The target is a DUF2262 domain-containing protein from Ruminiclostridium hungatei: MFGKKKNKAVEFKIHPSLGEINYVGIGWKKTEKIKVTLWSKTYDISLCFIAETAEEDVNEKQVASLEKFRNVVEEQKKQIEELIMECFECDSEENSSRRFAPRKILFSQNGECALFYKDADEEDYDDLGAGFAMFLLPKLILEDPENCLDYILGGEDSFIEKDLYGGKQK

The starting design is a 68-residue minibinder: MSDYSRRFRERYRRRRRRRSRGSSSSDLEELIYALRERLKARGKNYSNDFLFNIFQDFYEDFFGDRRR

Structure prediction before any mutation:
């Protein structure tokens, strides 16, 4: 069933706002990882802007969301850290930085942004590899990685929608 | 704290109690099928190749960032 070769997109382009990006079969991936500091530790984060095909460019909502994401990380860092630590009952920066590592951001075509984290206390890695996810835009919401991915890909979820948008219909 | 955060904590605790799953990596086809069916039920019909590429991209970023 999965004997087909994966997409061999070796093409890249220079996006005026994003710099070099490459199509990787699910979207436009930024060639340079971005650095994010949480719990006094700096992580290299992969960024991907969802697009079903290479003929779909990164859209204006996605570009705007990258700028908003930078502001969220700089201005709401403590809120992000405390929400995670409270949810997982971690009581120190050292324990949190040893246990959690942000790895990957997805930007939906509607401009939602979610950061996927590795959890070193998880020995089970046969899912997406992420222990948990966090929407950063439009709101800071912890979510299961598979549910988060489903929503990012355009799936409907009334509970996620209500938390992110206060019950407004899309 | 929202209902999503509360439900996440409950699912996370359940997953930690299921530690034995860490030895099973042969279930990729099941994961793709389940994801595809959930998305299809909501009107999103992605190809298997697209969904496979998602899991491959996550694997690269989470388990082995093996750039050549």
């Amino acid at each position: 069933m999965f004997g087909k070769k994966k997409n061999k997109a070796v093409e890249f382009k220079i996006h005026p706002s994003l710099g070099e990006i490459n199509y990787v079969g699910i979207g436009w991936k930024k060639t340079e990882k971005i650095k994010v500091t949480l719990w006094s530790k700096t992580y290299d984060i992969s960024l991907c802007f969802i697009a079903e095909t290479a003929e779909e460019d990164v859209n204006e909502k996605q570009v705007a969301s990258l700028e908003k994401f930078r502001n969220v990380v700089e201005e709401q860092k403590k809120q992000i850290e405390e929400l995670i630590m409270e949810c997982f009952e971690c009581d120190s920066e050292e324990n949190s930085s040893r246990r959690f590592a942000p790895r990957k951001i997805l930007f939906s075509q509607n401009g939602e942004c979610a950061l996927f984290y590795k959890d070193a206390d998880e020995e089970d890695y046969d899912d997406l590899g992420a222990g948990f996810a966090m929407f950063l835009l439009p709101k800071l919401i912890l979510e299961d990685p598979e549910n988060c991915l489903d929503y990012i890909l355009g799936g409907e979820d009334s509970f996620i929608e209500k938390d992110l948008y206060g019950g407004k219909q899309k | 704290m929202s209902d999503y955060s509360r439900r996440f904590r409950e699912r996370y605790r359940r997953r930690r109690r299921r530690r034995s799953r860490g030895s099973s990596s042969s279930d990729l086809e099941e994961l793709i099928y389940a994801l595809r069916e959930r998305l299809k039920a909501r009107g999103k019909n992605y190809s298997n190749d697209f969904l496979f590429n998602i899991f491959q991209d996550f694997y690269e970023d989470f388990f082995g960032d093996r750039r050549r």

The site combines nonpolar patches with charged borders. The binder's first helix covers target F88, F132 and L142, beside the acidic E143 and D144. Its second helix passes target D150 and L153, and its third lies against target I26, K104 and F116. All structures and binding effects described here are computed, not measured. Each round applies swaps to the current lead, the best binder so far.

Round 1 makes F8M+F58I. Binder F8 sits in the target's F88 patch, while F58 touches target K104, L106, F116 and L128. The modelled interface deteriorates. The binder shifts, M8 loses target F88 and F132, and I58 loses L106 and L128, suggesting poorer nonpolar coverage.

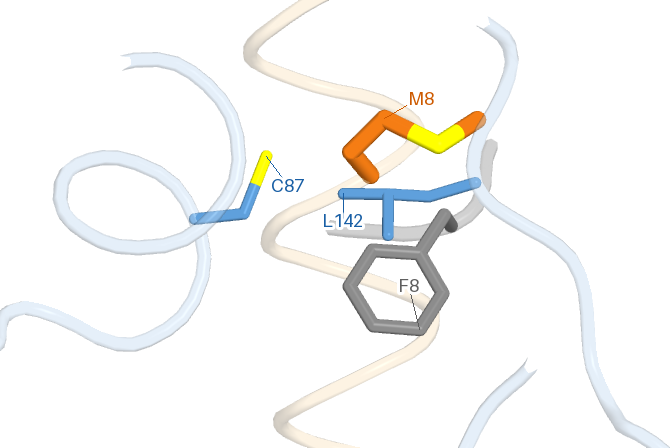
F8M near target C87 and L142, with the old binder laid onto the new pose, the old side chain gray, the new orange and target residues blue. Dashes in these pictures mark polar contacts in a single prediction; a bond that most other predictions lack is treated as absent in the text.

Round 2 tries Y4E+R11K+E29D+F55W. Binder Y4 touches target I141 and D163, R11 pairs with E143 and D144, F55 meets L128, and E29 has no steady partner. The variant underperforms in silico. In a shifted pose, E4 keeps only target I141, K11 keeps only E143, and W55 disengages; any of these losses could contribute.

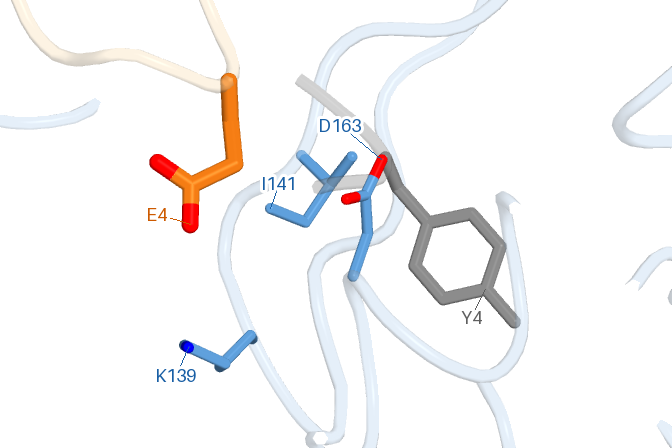
Y4E near target K139, I141 and D163, with the old binder laid onto the new pose.

Round 3, F8Y+F50Q, alters the binder's ring in the F88 patch and a third-helix ring lying against target I26, E52 and L153. The calculation shows no clear preference. Y8 retains target F88 and L142, while Q50 hydrogen-bonds to the target backbone at G25 and E52, perhaps offsetting lost packing.

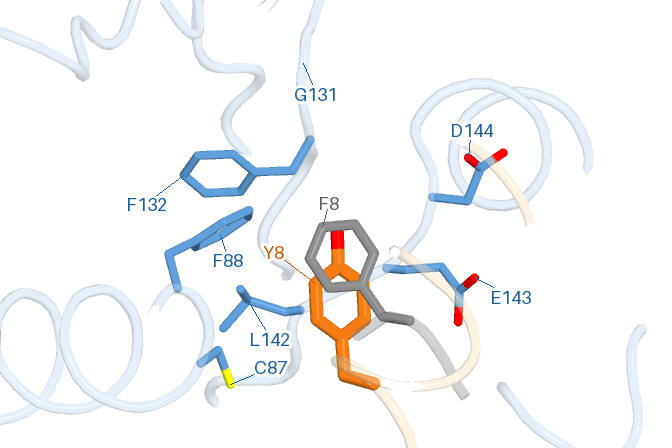
F8Y among target F88, F132, L142 and E143.

Round 4 brings R9V+S24F+D49E+F58I. Binder R9 touches target C87, S24 grazes D126, D49 lacks a steady partner, and F58 occupies the target's F116 patch. The modelled interface improves, and this becomes the current lead. The binder repositions, with V9 on target C87, F24 on D126 and L128, and I58 on L106 and F116. The new fit may explain the gain, but no single swap can claim it.

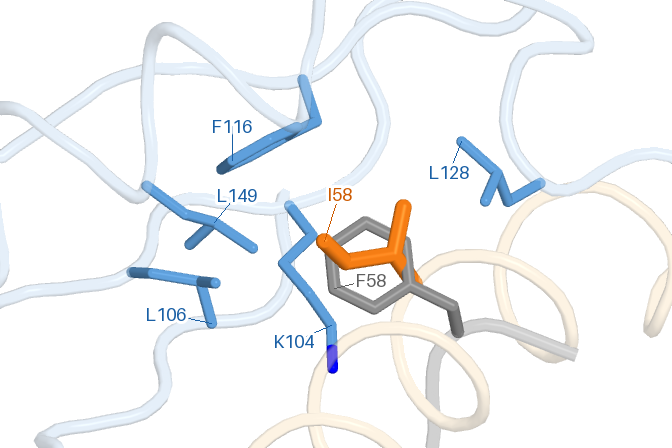
F58I beside target K104, L106, F116 and L128.

Round 5 applies R16L+L31A+Y46S+I54L to that lead. Binder R16 pairs with target E122, L31 touches L128 and E146, Y46 meets E52 and L153, and I54 meets I26 and L149. The set is strongly disfavored by the calculation. L54 keeps its partners, but L16 cannot form the salt bridge, A31 loses target E146 and S46 disengages, so the cost may be cumulative.

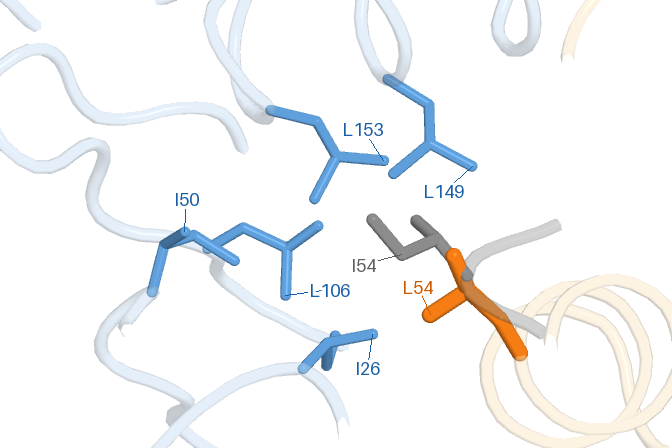
I54L near target I26, L149 and L153.

Round 6 tests R7H+F24M+F52Y+F63Q. Binder R7 pairs with target D163, F24 covers D126 and L128, F63 brushes Y125 and D127, and F52 has no steady contact. Performance in silico is about level. Of the new residues only M24 engages the target, at D126. Salt bridges gained with target K29 may compensate.

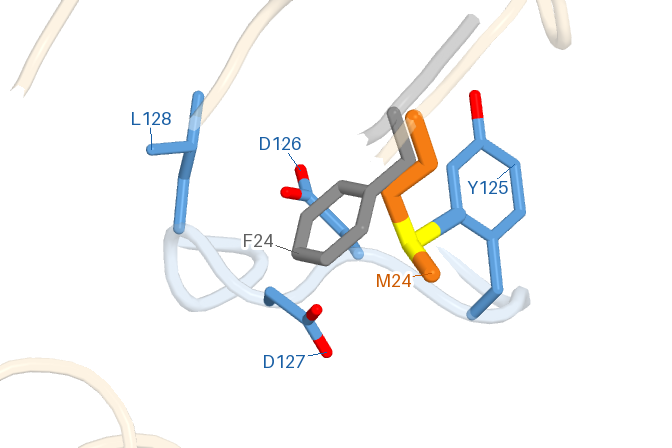
F24M beside the target stretch from Y125 to L128.

In round 7, R11L+L28V replaces the arginine bridging target E143 and D144 and a second-helix leucine resting on target L128. The calculation disfavors the pair. L11 finds no steady partner and V28 merely skims target D127; lost charge pairing and shorter reach are both plausible causes.

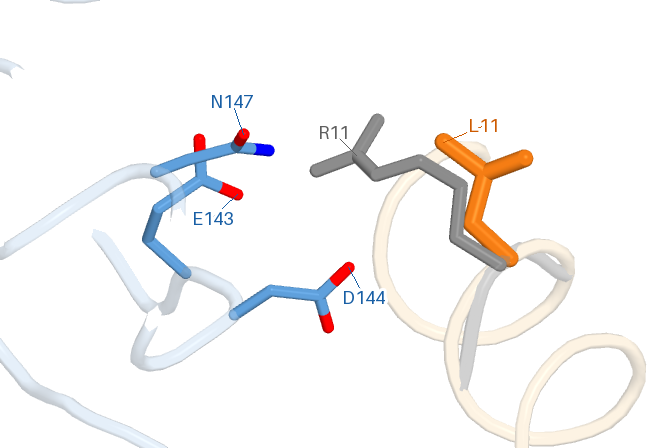
R11L near target E143, D144 and N147.

Round 8 makes F24V+F62I. Binder F24 lies on target D126 and L128, and F62 spans target R103, F116 to K118, and A130. The modelled interface holds roughly steady. V24 lets go, while I62 keeps target R103 and K118 and adds a backbone hydrogen bond to R103. Neither ring appears indispensable.

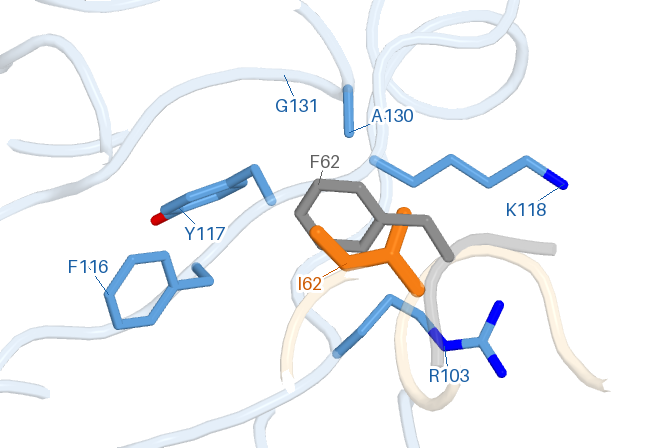
F62I beside target R103, F116 and K118.

Round 9, D61N+F62Y, changes that same F62 and its acidic neighbor, which pairs with target K104. The variant roughly ties the current lead in silico. N61 loses the salt bridge and Y62 moves to target Y125 and D126, suggesting that this end of the third helix is adaptable.

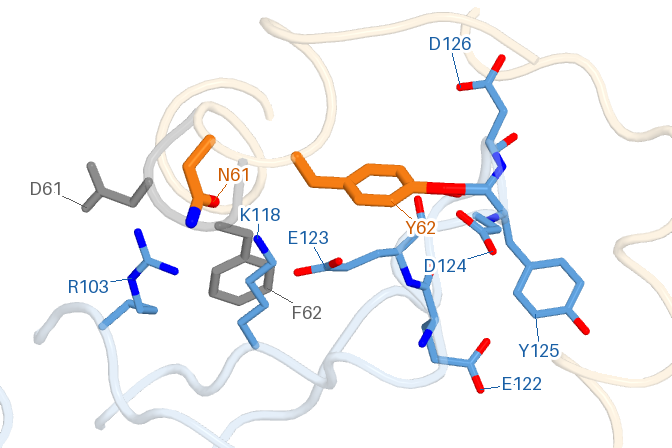
D61N+F62Y near target R103, K118, Y125 and D126, with the old binder laid onto the new pose.

Round 10 introduces R11H+R38E+L39F+D65Q. Binder R11 pairs with target E143 and D144, R38 with D150, and D65 with R103 and K118; L39 touches target D150 and L153. The calculation heavily disfavors the result and cannot place the binder reliably. New contacts are unknown, though disrupted charge matching is a reasonable suspect.

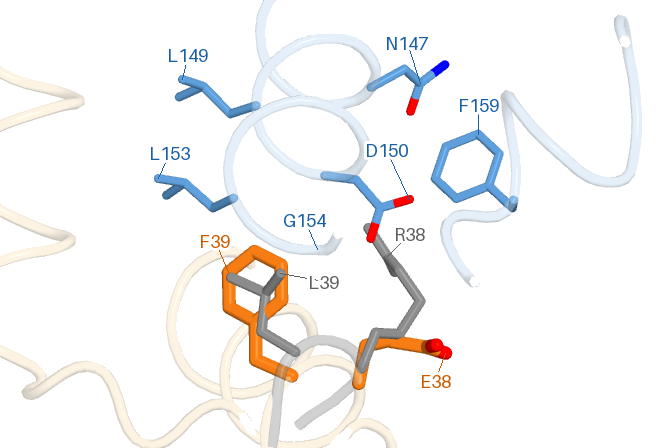
R38E+L39F near target N147, D150 and L153.

Round 11 tries L31V+R38E in the second helix, where L31 touches target L128 and E146 and R38 pairs with target D150. The modelled interface deteriorates sharply. V31 keeps both partners, but E38 puts a negative charge beside target D150 and the binder shifts. Repulsion is a plausible cause, although neither swap is tested alone.

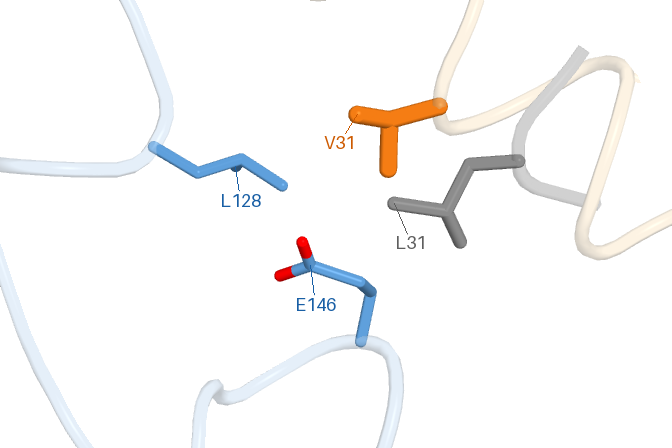
L31V beside target L128 and E146.

Round 12 combines R7K+F24W+R42H+F62L. Binder R7 pairs with target D163, R42 engages both side chain and backbone of target D150, and the rings at 24 and 62 lie by target L128 and K118, respectively. This variant underperforms badly in silico, with no dependable pose. Since the other positions have tolerated different swaps, losing R42 may matter, but contacts cannot confirm it.

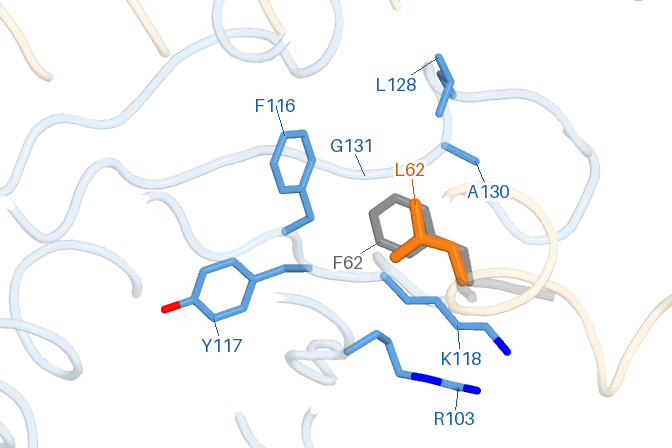
F62L near target R103, F116 and K118.

Round 13 makes R11K+L31I+I58V+D65E. Binder R11 bridges target E143 and D144, L31 touches L128 and E146, I58 meets L106 and F116, and D65 pairs with R103 and K118. The modelled interface deteriorates greatly. K11 and E65 lose their salt bridges, I31 loses target L128, and V58 loses target L106. Preserving chemical class seems insufficient when reach and shape change.

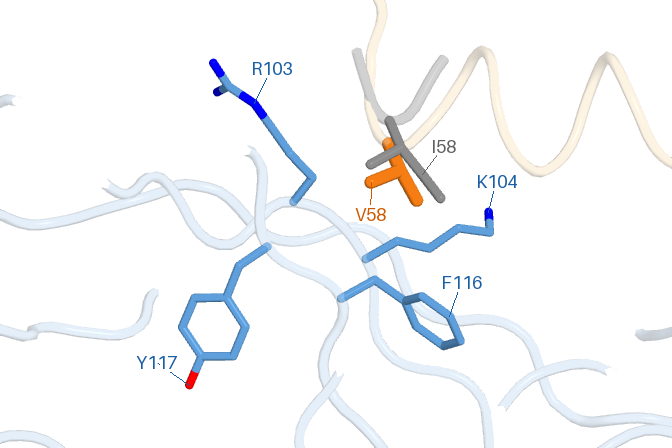
I58V near target K104 and F116, with the old binder laid onto the new pose.

Round 14 tests Y12L+F24M+L28V+I58T. Binder Y12 lies against target F88 and F132 and hydrogen-bonds to D119; F24 and L28 touch target L128, and I58 meets L106 and F116. The combination is strongly disfavored by the calculation. No trustworthy pose emerges, so weakened packing across several patches remains a conjecture.

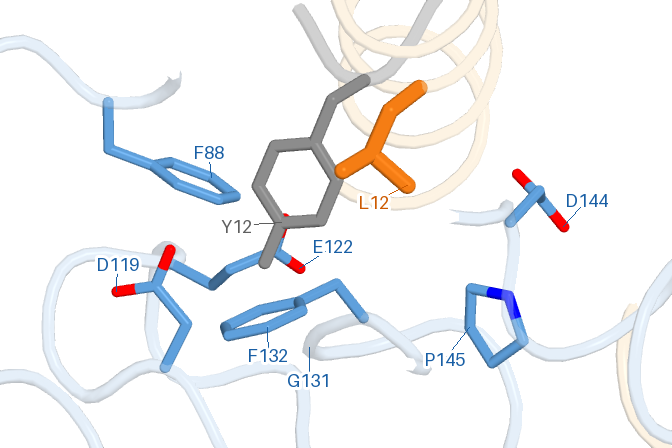
Y12L near target F88, D119 and F132.

Round 15 brings R15F+L31I. Binder R15 pairs with target D144 and hydrogen-bonds to the backbone of G129 and G131, while L31 touches target L128 and E146. In silico, the pair underperforms by a wide margin. F15 has no steady partner and I31 again loses target L128, so both polar and packing losses may count.

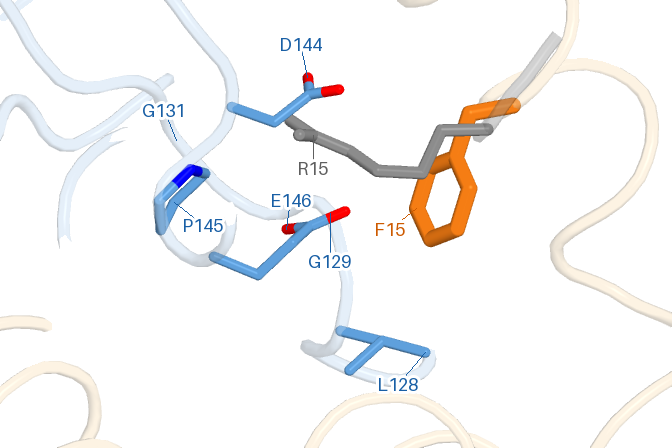
R15F near target G129, G131 and D144.

Round 16 makes R19F+F52Y. Binder R19, in the first helix, pairs with target E122 and D127 and hydrogen-bonds to the G129 backbone; F52 has no steady partner. The modelled interface improves greatly, and this becomes the current lead. F19 lies along target D127, L128 and G129, while Y52 stays unengaged. Binder R15 and R16 gain backbone hydrogen bonds to that loop, and R16 pairs with target D119. A better fit around the loop probably helps, though the two swaps are not separated.

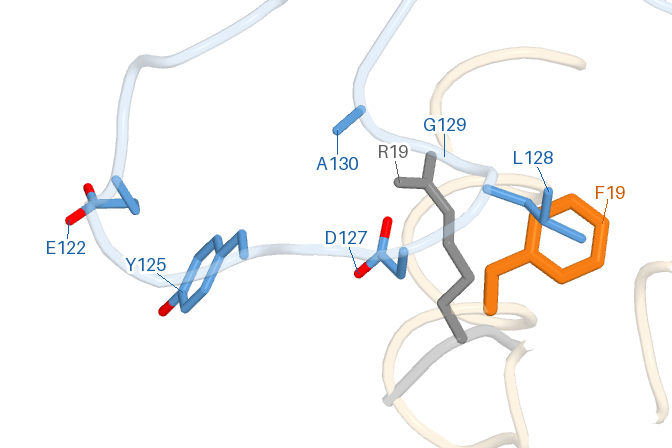
R19F beside target E122, D127, L128 and G129.

The best design overall carries R9V+R19F+S24F+D49E+F52Y+F58I and far outperforms the start in silico: MSDYSRRFVERYRRRRRRFSRGSFSSDLEELIYALRERLKARGKNYSNEFLYNIFQDIYEDFFGDRRR

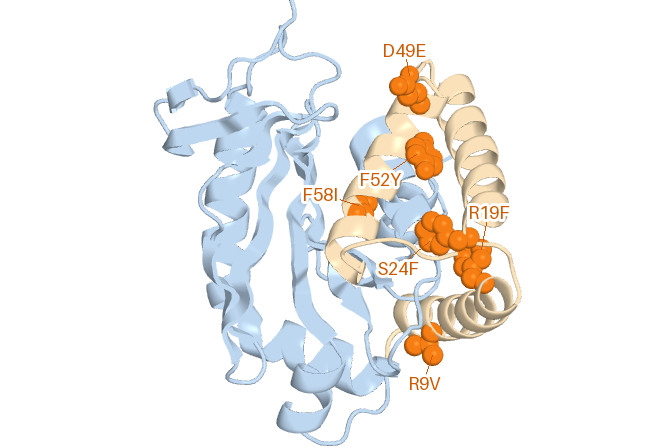
The final complex, with the target pale blue, the binder pale orange and side chains that differ from the start as orange spheres.

The predictions favor a binder that combines nonpolar packing with well-placed arginines. Aromatic residues at binder positions 8 and 12 cover the target's F88 patch; F19, L28 and L31 gather around target L128; and Y46, I54 and I58 meet target L153, I26 and F116, respectively. Arginines at binder positions 11, 15, 38 and 42 suit the target's acidic stretch from E143 to D150. Binder positions 24, 52 and 61 to 63 appear more permissive.

Because every swap comes with others, these preferences are inferences. The calculations argue against an acid facing target D150, against replacing binder R11 even with lysine, and against trimming several packing residues at once. They do not reward aromatic rings everywhere: phenylalanine finds a loop to lie on at binder position 19, but no steady partner at 15.